# A helical minibinder against an ArsR/SmtB family regulator

The starting design is a 66-residue minibinder that lays its second helix across the target, with a few contacts from its first. The target is a metalloregulator of the ArsR/SmtB family of transcription factors, from Actinomycetes.

Target sequence: MDAPLHRRKAEFFKTLGHPARIRILELLSQRDHAVHELLEQIDIGPSNLSQQLAVLRRHALVVSRRHGNEVLYSLGMPEAARLLEVARSIVEHPDAAGVRLPEADADREHHRPGAPPDGRE

Starting binder: PPEEEFEEQLPQFQEALQDILRRLAQAEEAEGDDDDDEEAENLAEQLEDLIIGFAYYIRRYLRALQ

Folding the sequences together gives this model.
């Protein structure tokens, strides 16, 4: 029997749960990259990069092919690009950007500055 | 500085190379298993990425020394 779907989903998210792997996938969502281009864009060393690419290849999140003297990487799953877009929306949600006051309330739209709650004047 | 960065990266490259070569030898000794063939292929690709990436890194390091 195959592993239950929720366990397979958990393993998928564990694979994504690394900053360097997220960045690789983001770059590959924009276009294919050679290994040296990834090194230019990501602040990690060559040993770390090769290890991260191997993990992603093992899970079919990226694919590689030889092109001349280069190895080119592509997204292996276009759905990963959409997932990363949703994750970006969640992380960059305006309510999380610090627009609220430090004493964040659940219902900030009903705050009225200078309203009569203290009854002064 | 470039010299300190190279001194950090060289030992990491050596460790990664030794680990990949060790694992490749183990995968080749386990003949006839499709999972071992796929692992050997993945390790060979990892090795290629490592070598290409480090060669690019060396060229950047040498340019930074001027």
């Amino acid at each position: 029997m195959d592993a239950p779907l929720h366990r397979r989903k958990a393993e998928f998210f564990k694979t994504l749960g690394h900053p360097a792997r997220i960045r690789i996938l983001e770059l590959l969502s924009q276009r294919d990259h050679a290994v040296h281009e990834l090194l230019e864009q990501i602040d990690i060393g060559p040993s770390n990069l090769s290890q991260q690419l191997a993990v992603l290849r093992r899970h079919a999140l990226v694919v590689s092919r030889r092109h001349g003297n280069e190895v080119l990487y592509s997204l292996g799953m276009p759905e990963a690009a959409r997932l990363l877009e949703v994750a970006r929306s969640i992380v960059e949600h305006p309510d999380a950007a610090g627009v609220r006051l430090p004493e964040a309330d659940a219902d900030r739209e009903h705050h009225r500055p200078g309203a009569p709650p203290d009854g002064r004047e | 500085p470039p010299e300190e960065e190279f001194e950090e990266q060289l030992p990491q490259f050596q460790e990664a190379l030794q680990d990949i070569l060790r694992r490749l030898a183990q995968a080749e000794e386990a003949e006839g298993d499709d999972d071992d063939d796929e692992e050997a292929e993945n390790l060979a690709e990892q090795l290629e990425d490592l070598i290409i990436g480090f060669a690019y890194y060396i060229r950047r390091y040498l340019r930074a020394l001027q």

One end of the binder's second helix brings acidic side chains to the target's Arg57 and Arg58. Its middle crosses the target's Ser50 and the strand residues Val71 and Tyr73, and aromatic side chains farther along reach the target's Pro46, His36, Leu39 and Glu40.

All structures and binding outcomes here come from computer prediction, and none is measured. Each round makes replacements in the binder and compares the result with the parent, the best design up to that point.

## The arginine patch and the two ends of the site

Q: Binder Glu45 lies against the target's Arg57, forms a salt bridge with it and hydrogen-bonds to Ser64. What does E45I do?

A: It is expected to help, and the variant becomes the parent. Ile45 still rests on Arg57, though both polar links go, as does a hydrogen bond from binder Asn42 to that arginine. Covering arginine's hydrocarbon stem may be worth more here than pairing with its charge.

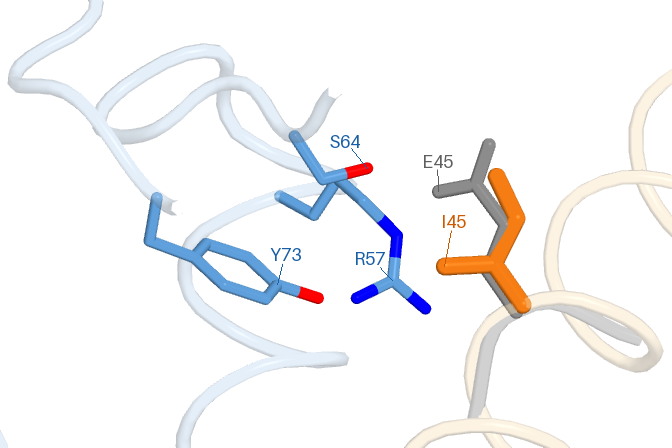
E45I beside target Arg57, Ser64 and Tyr73, with the old side chain gray, the new one orange and the target's residues blue. Here and below, any dashes link polar atoms that lie close in one sampled model; only those that persist from model to model count as bonds in the text.

Q: Binder Arg23 sits near the like charge of target Arg58, and Glu48 pairs with target Arg66 and touches Val71. Binder Tyr56 lies on target His36, Leu39 and Glu40, hydrogen-bonding to the last. How does R23A/E48K/Y56W fare?

A: This variant is predicted to bind more weakly. Ala23 has no lasting contact, Lys48 keeps Val71 without the salt bridge, and Trp56 keeps its neighbors without the hydrogen bond. Either lost link could outweigh the relief of repulsion.

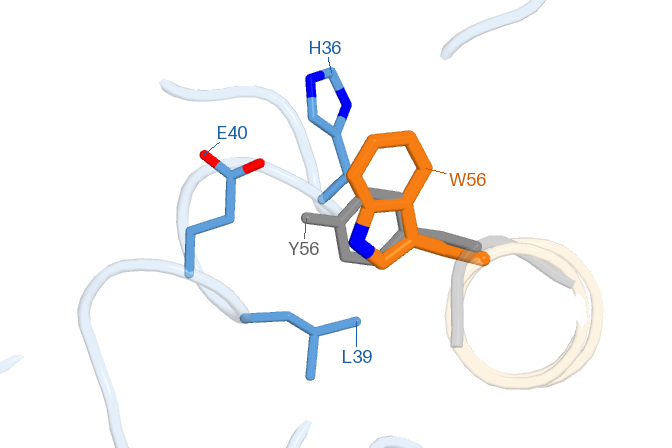
Y56W with target His36, Leu39 and Glu40.

Q: Binder Gln46 rests on target Ser50 and Ala54. Binder Asp49 touches target Ser50, hydrogen-bonds to Tyr73 and pairs with Arg57. What if both change along with Arg23, the neighbor of target Arg58, in R23Y/Q46M/D49E?

A: The combination is expected to hurt badly. The binder has no reliable placement, so there are no new contacts to read. Longer side chains might crowd the center, but no single replacement can be blamed.

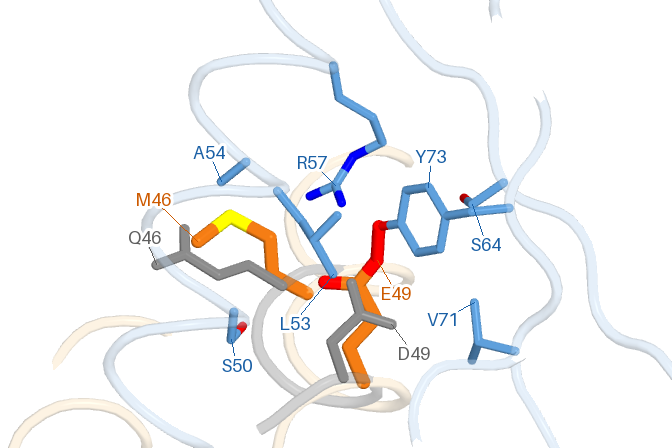
D49E and Q46M among target Ser50, Ala54, Arg57, Tyr73 and their neighbors.

Q: Y56E takes away the binder tyrosine that covers target His36 and Leu39 and bonds to Glu40. What follows?

A: Predicted binding is much weaker. Glu56 reaches only His36, and a new contact from binder Arg60 to Glu40 does not compensate. The likely costs are the ring's lost surface and a negative charge brought near Glu40.

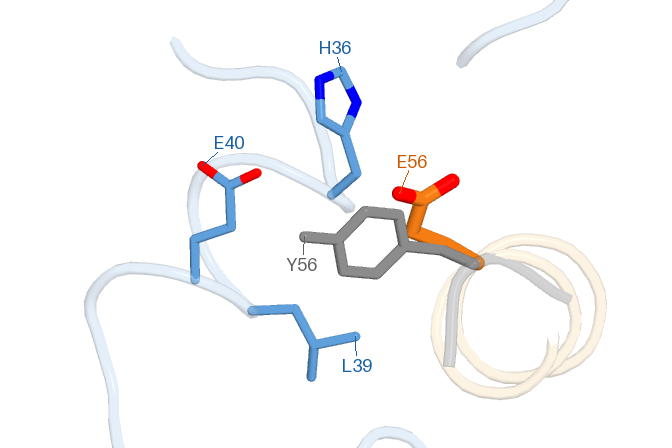
Y56E with target His36, Leu39 and Glu40.

## Along the middle of the second helix

Q: Binder Leu43 grazes target Arg58, Leu50 sits on target Ser47, and Ile52 brushes target Val35, Asn69, Glu70 and Val71. What happens with L43Y/L50Y/I52W?

A: The design is predicted to bind far more weakly, and its position on the target becomes uncertain. The aromatic rings may need more room than this face offers, though their effects cannot be separated.

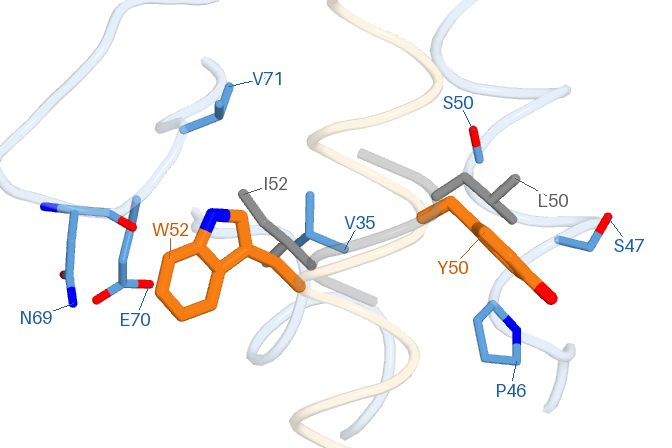
L50Y and I52W near target Val35, Pro46, Ser47, Ser50 and Val71.

Q: What about I52S alone, at the binder isoleucine that lightly meets target Val35 and Asn69 through Val71?

A: Predicted binding is about the same, and the parent stays. Ser52 only skims Val35, and elsewhere binder Glu39 loses its salt bridge to target Arg58. The isoleucine's glancing contacts apparently contribute little.

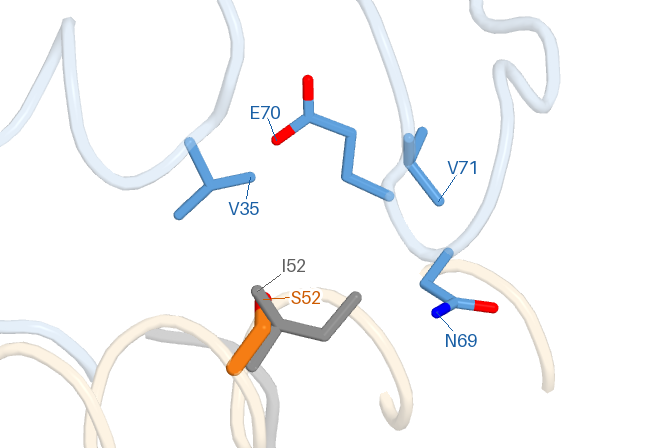
I52S with target Val35, Asn69, Glu70 and Val71.

Q: Binder Phe13 shares a backbone hydrogen bond with target Ser47, Glu39 pairs with target Arg58, and Gln46 lies on target Ser50 and Ala54. How does F13L/E39Y/Q46M compare?

A: It is expected to hurt severely, leaving no dependable model of the complex. Q46M appears in both this setback and an earlier one, which makes it suspect, but it has company each time.

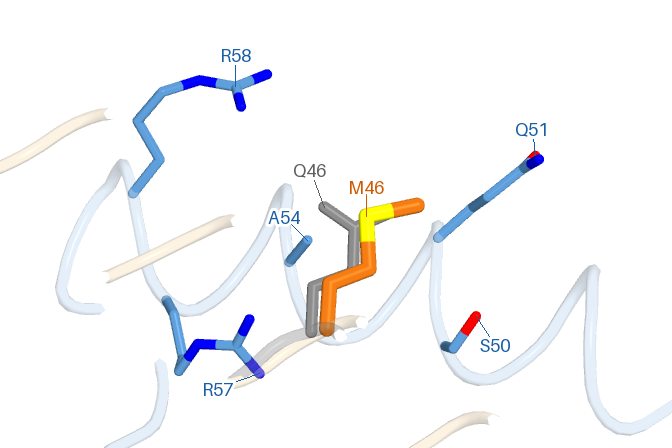
Q46M with target Ser50, Gln51, Ala54, Arg57 and Arg58.

Q: Binder Asp49 touches target Ser50 and Tyr73, with a hydrogen bond to that tyrosine and a salt bridge to Arg57. What does D49V do?

A: The variant is predicted to bind more tightly and becomes the parent, carrying E45I/D49V. Val49 gives up the polar links but nestles among target Val35, Ser50, Val71 and Tyr73. Nearby, binder Leu50 gains contact with Ser50, and Gln46 trades packing against that serine for a backbone hydrogen bond. This largely nonpolar hollow probably suits a small hydrophobic group better than a carboxylate, which is costly to strip of water.

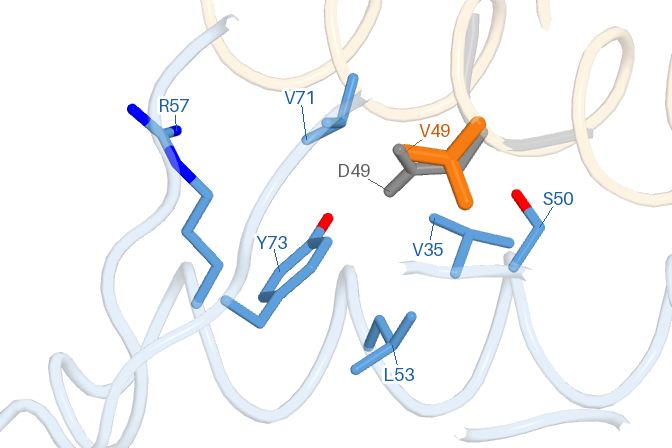
D49V among target Val35, Ser50, Leu53, Arg57, Val71 and Tyr73.

## Around the target's Ser47 and Ser50

Q: Binder Phe13, on the first helix, has a backbone hydrogen bond with target Ser47. What is the effect of F13H?

A: Weaker binding is predicted. His13 only grazes Ser47, and the bond is gone. Since that bond involves backbone, the phenyl ring may act indirectly, by holding the first helix in position.

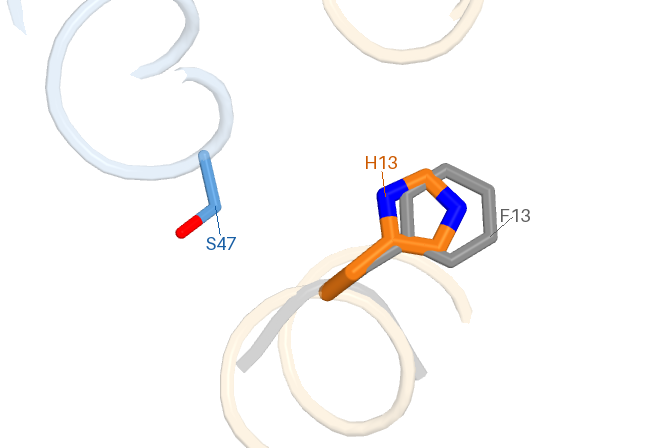
F13H beside target Ser47.

Q: Binder Leu50 lies against target Ser47 and Ser50, with a backbone hydrogen bond to the latter. How does L50F fare?

A: It is expected to hurt a great deal, and no trustworthy binding arrangement emerges. Phenylalanine is still hydrophobic, so shape is the likelier problem: a rigid ring may not fit so close to the target's helix.

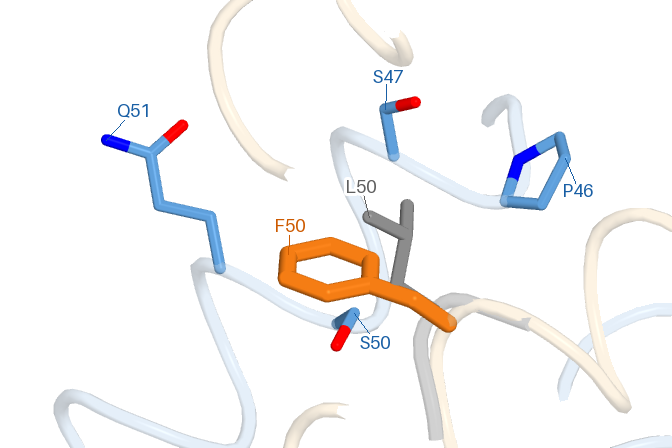
L50F with target Pro46, Ser47, Ser50 and Gln51.

Q: And L50K, at the same leucine on target Ser47 and Ser50?

A: This too is predicted to bind much more weakly, with no settled placement. Lysine is flexible, but it probably puts a charge where little water can reach. Together with L50F, it suggests the position needs both leucine's shape and its nonpolar character.

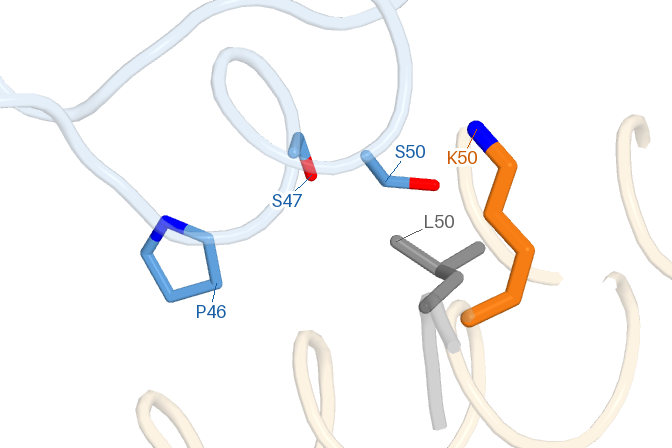
L50K with target Pro46, Ser47 and Ser50.

Q: In the current parent, binder Gln12 makes only light contact with target Ser47. What does Q12E change?

A: It is expected to make little difference, and the parent is kept. Glu12 brushes Ser47 just as lightly, consistent with an edge position that tolerates the charge.

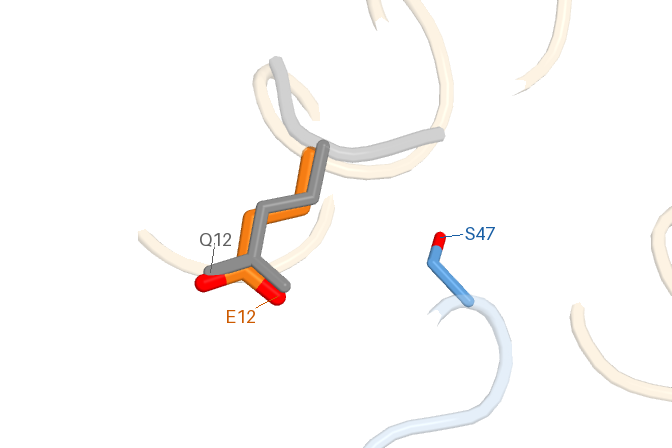
Q12E beside target Ser47.

## The aromatic end and neighboring positions

Q: Binder Gln12 and Leu43 skim target Ser47 and Arg58 respectively, while Tyr56 covers target His36, Leu39 and Glu40. What comes of Q12H/L43W/Y56K?

A: The set is expected to hurt greatly, and the binder's location is left in doubt. Lysine could in principle pair with Glu40, but losing the ring may cost more, as Y56E suggests. The other replacements could also be responsible.

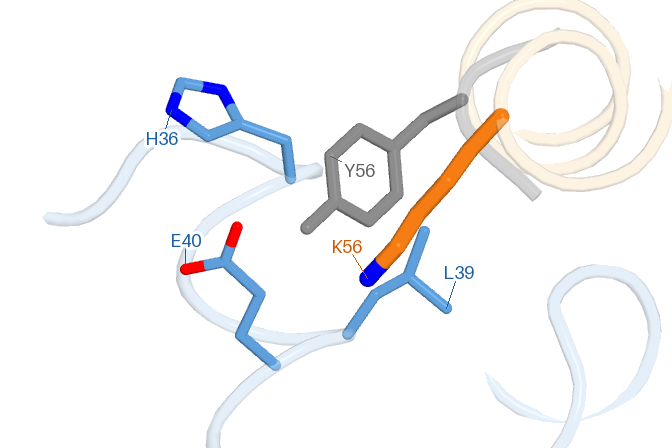
Y56K with target His36, Leu39 and Glu40.

Q: Binder Tyr57 rests on target Pro46. What does Y57K do?

A: The design is predicted to bind more weakly. Lys57 still touches Pro46, so the contacts alone do not explain the drop. Aromatic rings often stack well on proline, and a flexible chain may be a poor substitute.

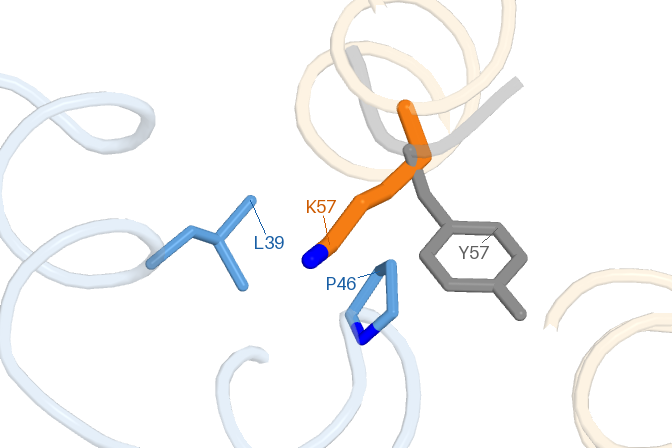
Y57K with target Leu39 and Pro46.

Q: Binder Val49 sits among target Val35, Ser50, Val71 and Tyr73. What happens with V49F?

A: Predicted binding falls sharply, and the complex cannot be modelled with confidence. The hollow that takes valine is probably too small for a phenyl ring.

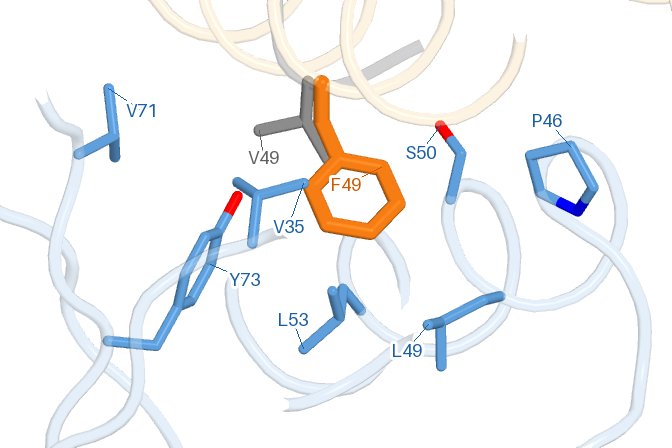
V49F among target Val35, Ser50, Leu53, Val71, Tyr73 and their neighbors.

Q: Binder Arg23 is near target Arg58, Leu50 meets target Ser47 and Ser50, and Phe54 lies on target Pro46. How does R23W/L50Y/F54L do?

A: Much weaker binding is predicted, without a clear docking position. Given L50F, the ring at position 50 could be enough to explain this, so little is learned about the other two.

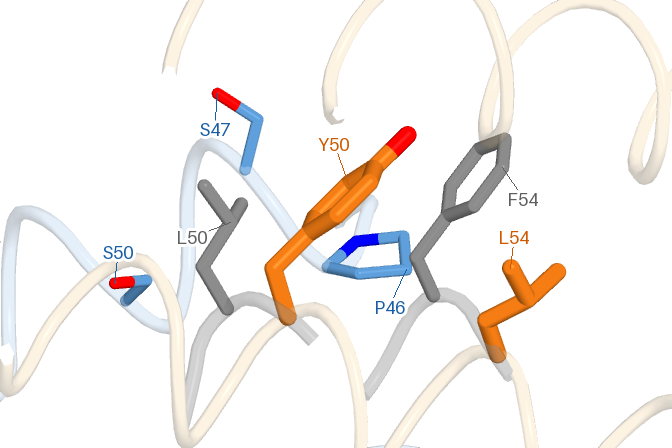
L50Y and F54L with target Pro46, Ser47 and Ser50.

Q: Binder Pro11 and Glu38 have no lasting contact with the target, and Ile52 now rests on target Val35. What does P11G/E38Q/I52S do?

A: It is expected to help, and all three replacements are kept. Gly11 and Gln38 stay clear of the target and Ser52 just grazes Val35, so the contacts do not account for the gain. I52S alone was about neutral in an earlier parent, and no one replacement can take the credit.

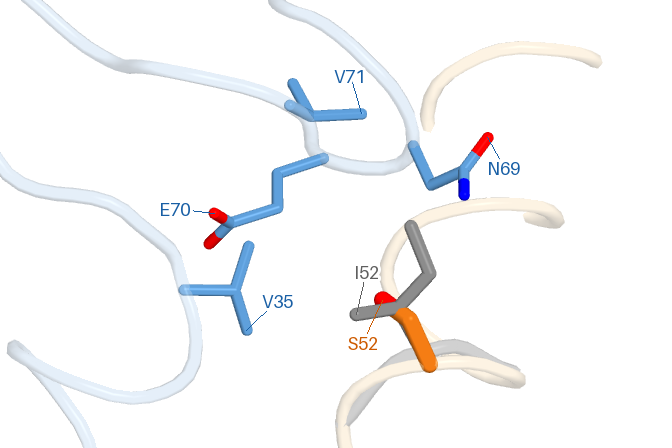
I52S near target Val35, Asn69, Glu70 and Val71.

## The whole interface

The best design overall carries P11G/E38Q/E45I/D49V/I52S. It is predicted to bind far more tightly than the start, and its interface is modelled with confidence.

Final binder: PPEEEFEEQLGQFQEALQDILRRLAQAEEAEGDDDDDQEAENLAIQLEVLISGFAYYIRRYLRALQ

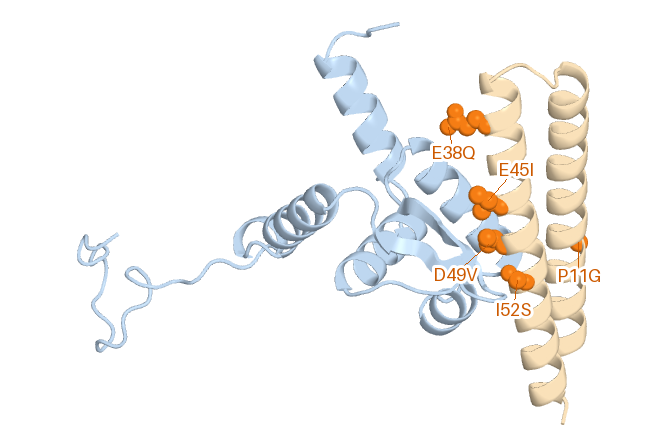
The final complex, with the target pale blue, the binder pale orange and the side chains that differ from the start as orange spheres.

The predictions favor a compact, nonpolar center on the binder's second helix: isoleucine at 45 against target Arg57, valine at 49 in the hollow by target Val35, Val71 and Tyr73, and leucine at 50 against target Ser47 and Ser50. They also favor keeping the binder's rings, with Tyr56 over target His36, Leu39 and Glu40, Tyr57 on target Pro46, and Phe13 near target Ser47.

Around these, binder Glu39 and Glu48 pair with target Arg58 and Arg66, Asn42 bonds to target Arg57, Gln46 meets target Ser50 and Ala54, and Phe54 rests on target Pro46. None of these five is changed alone, so their worth is less certain. Binder positions 12 and 52 appear more forgiving.

What the predictions disfavor is a bulky ring at binder position 49 or 50, a charge at either, and trading Tyr56 or Tyr57 for a charged chain.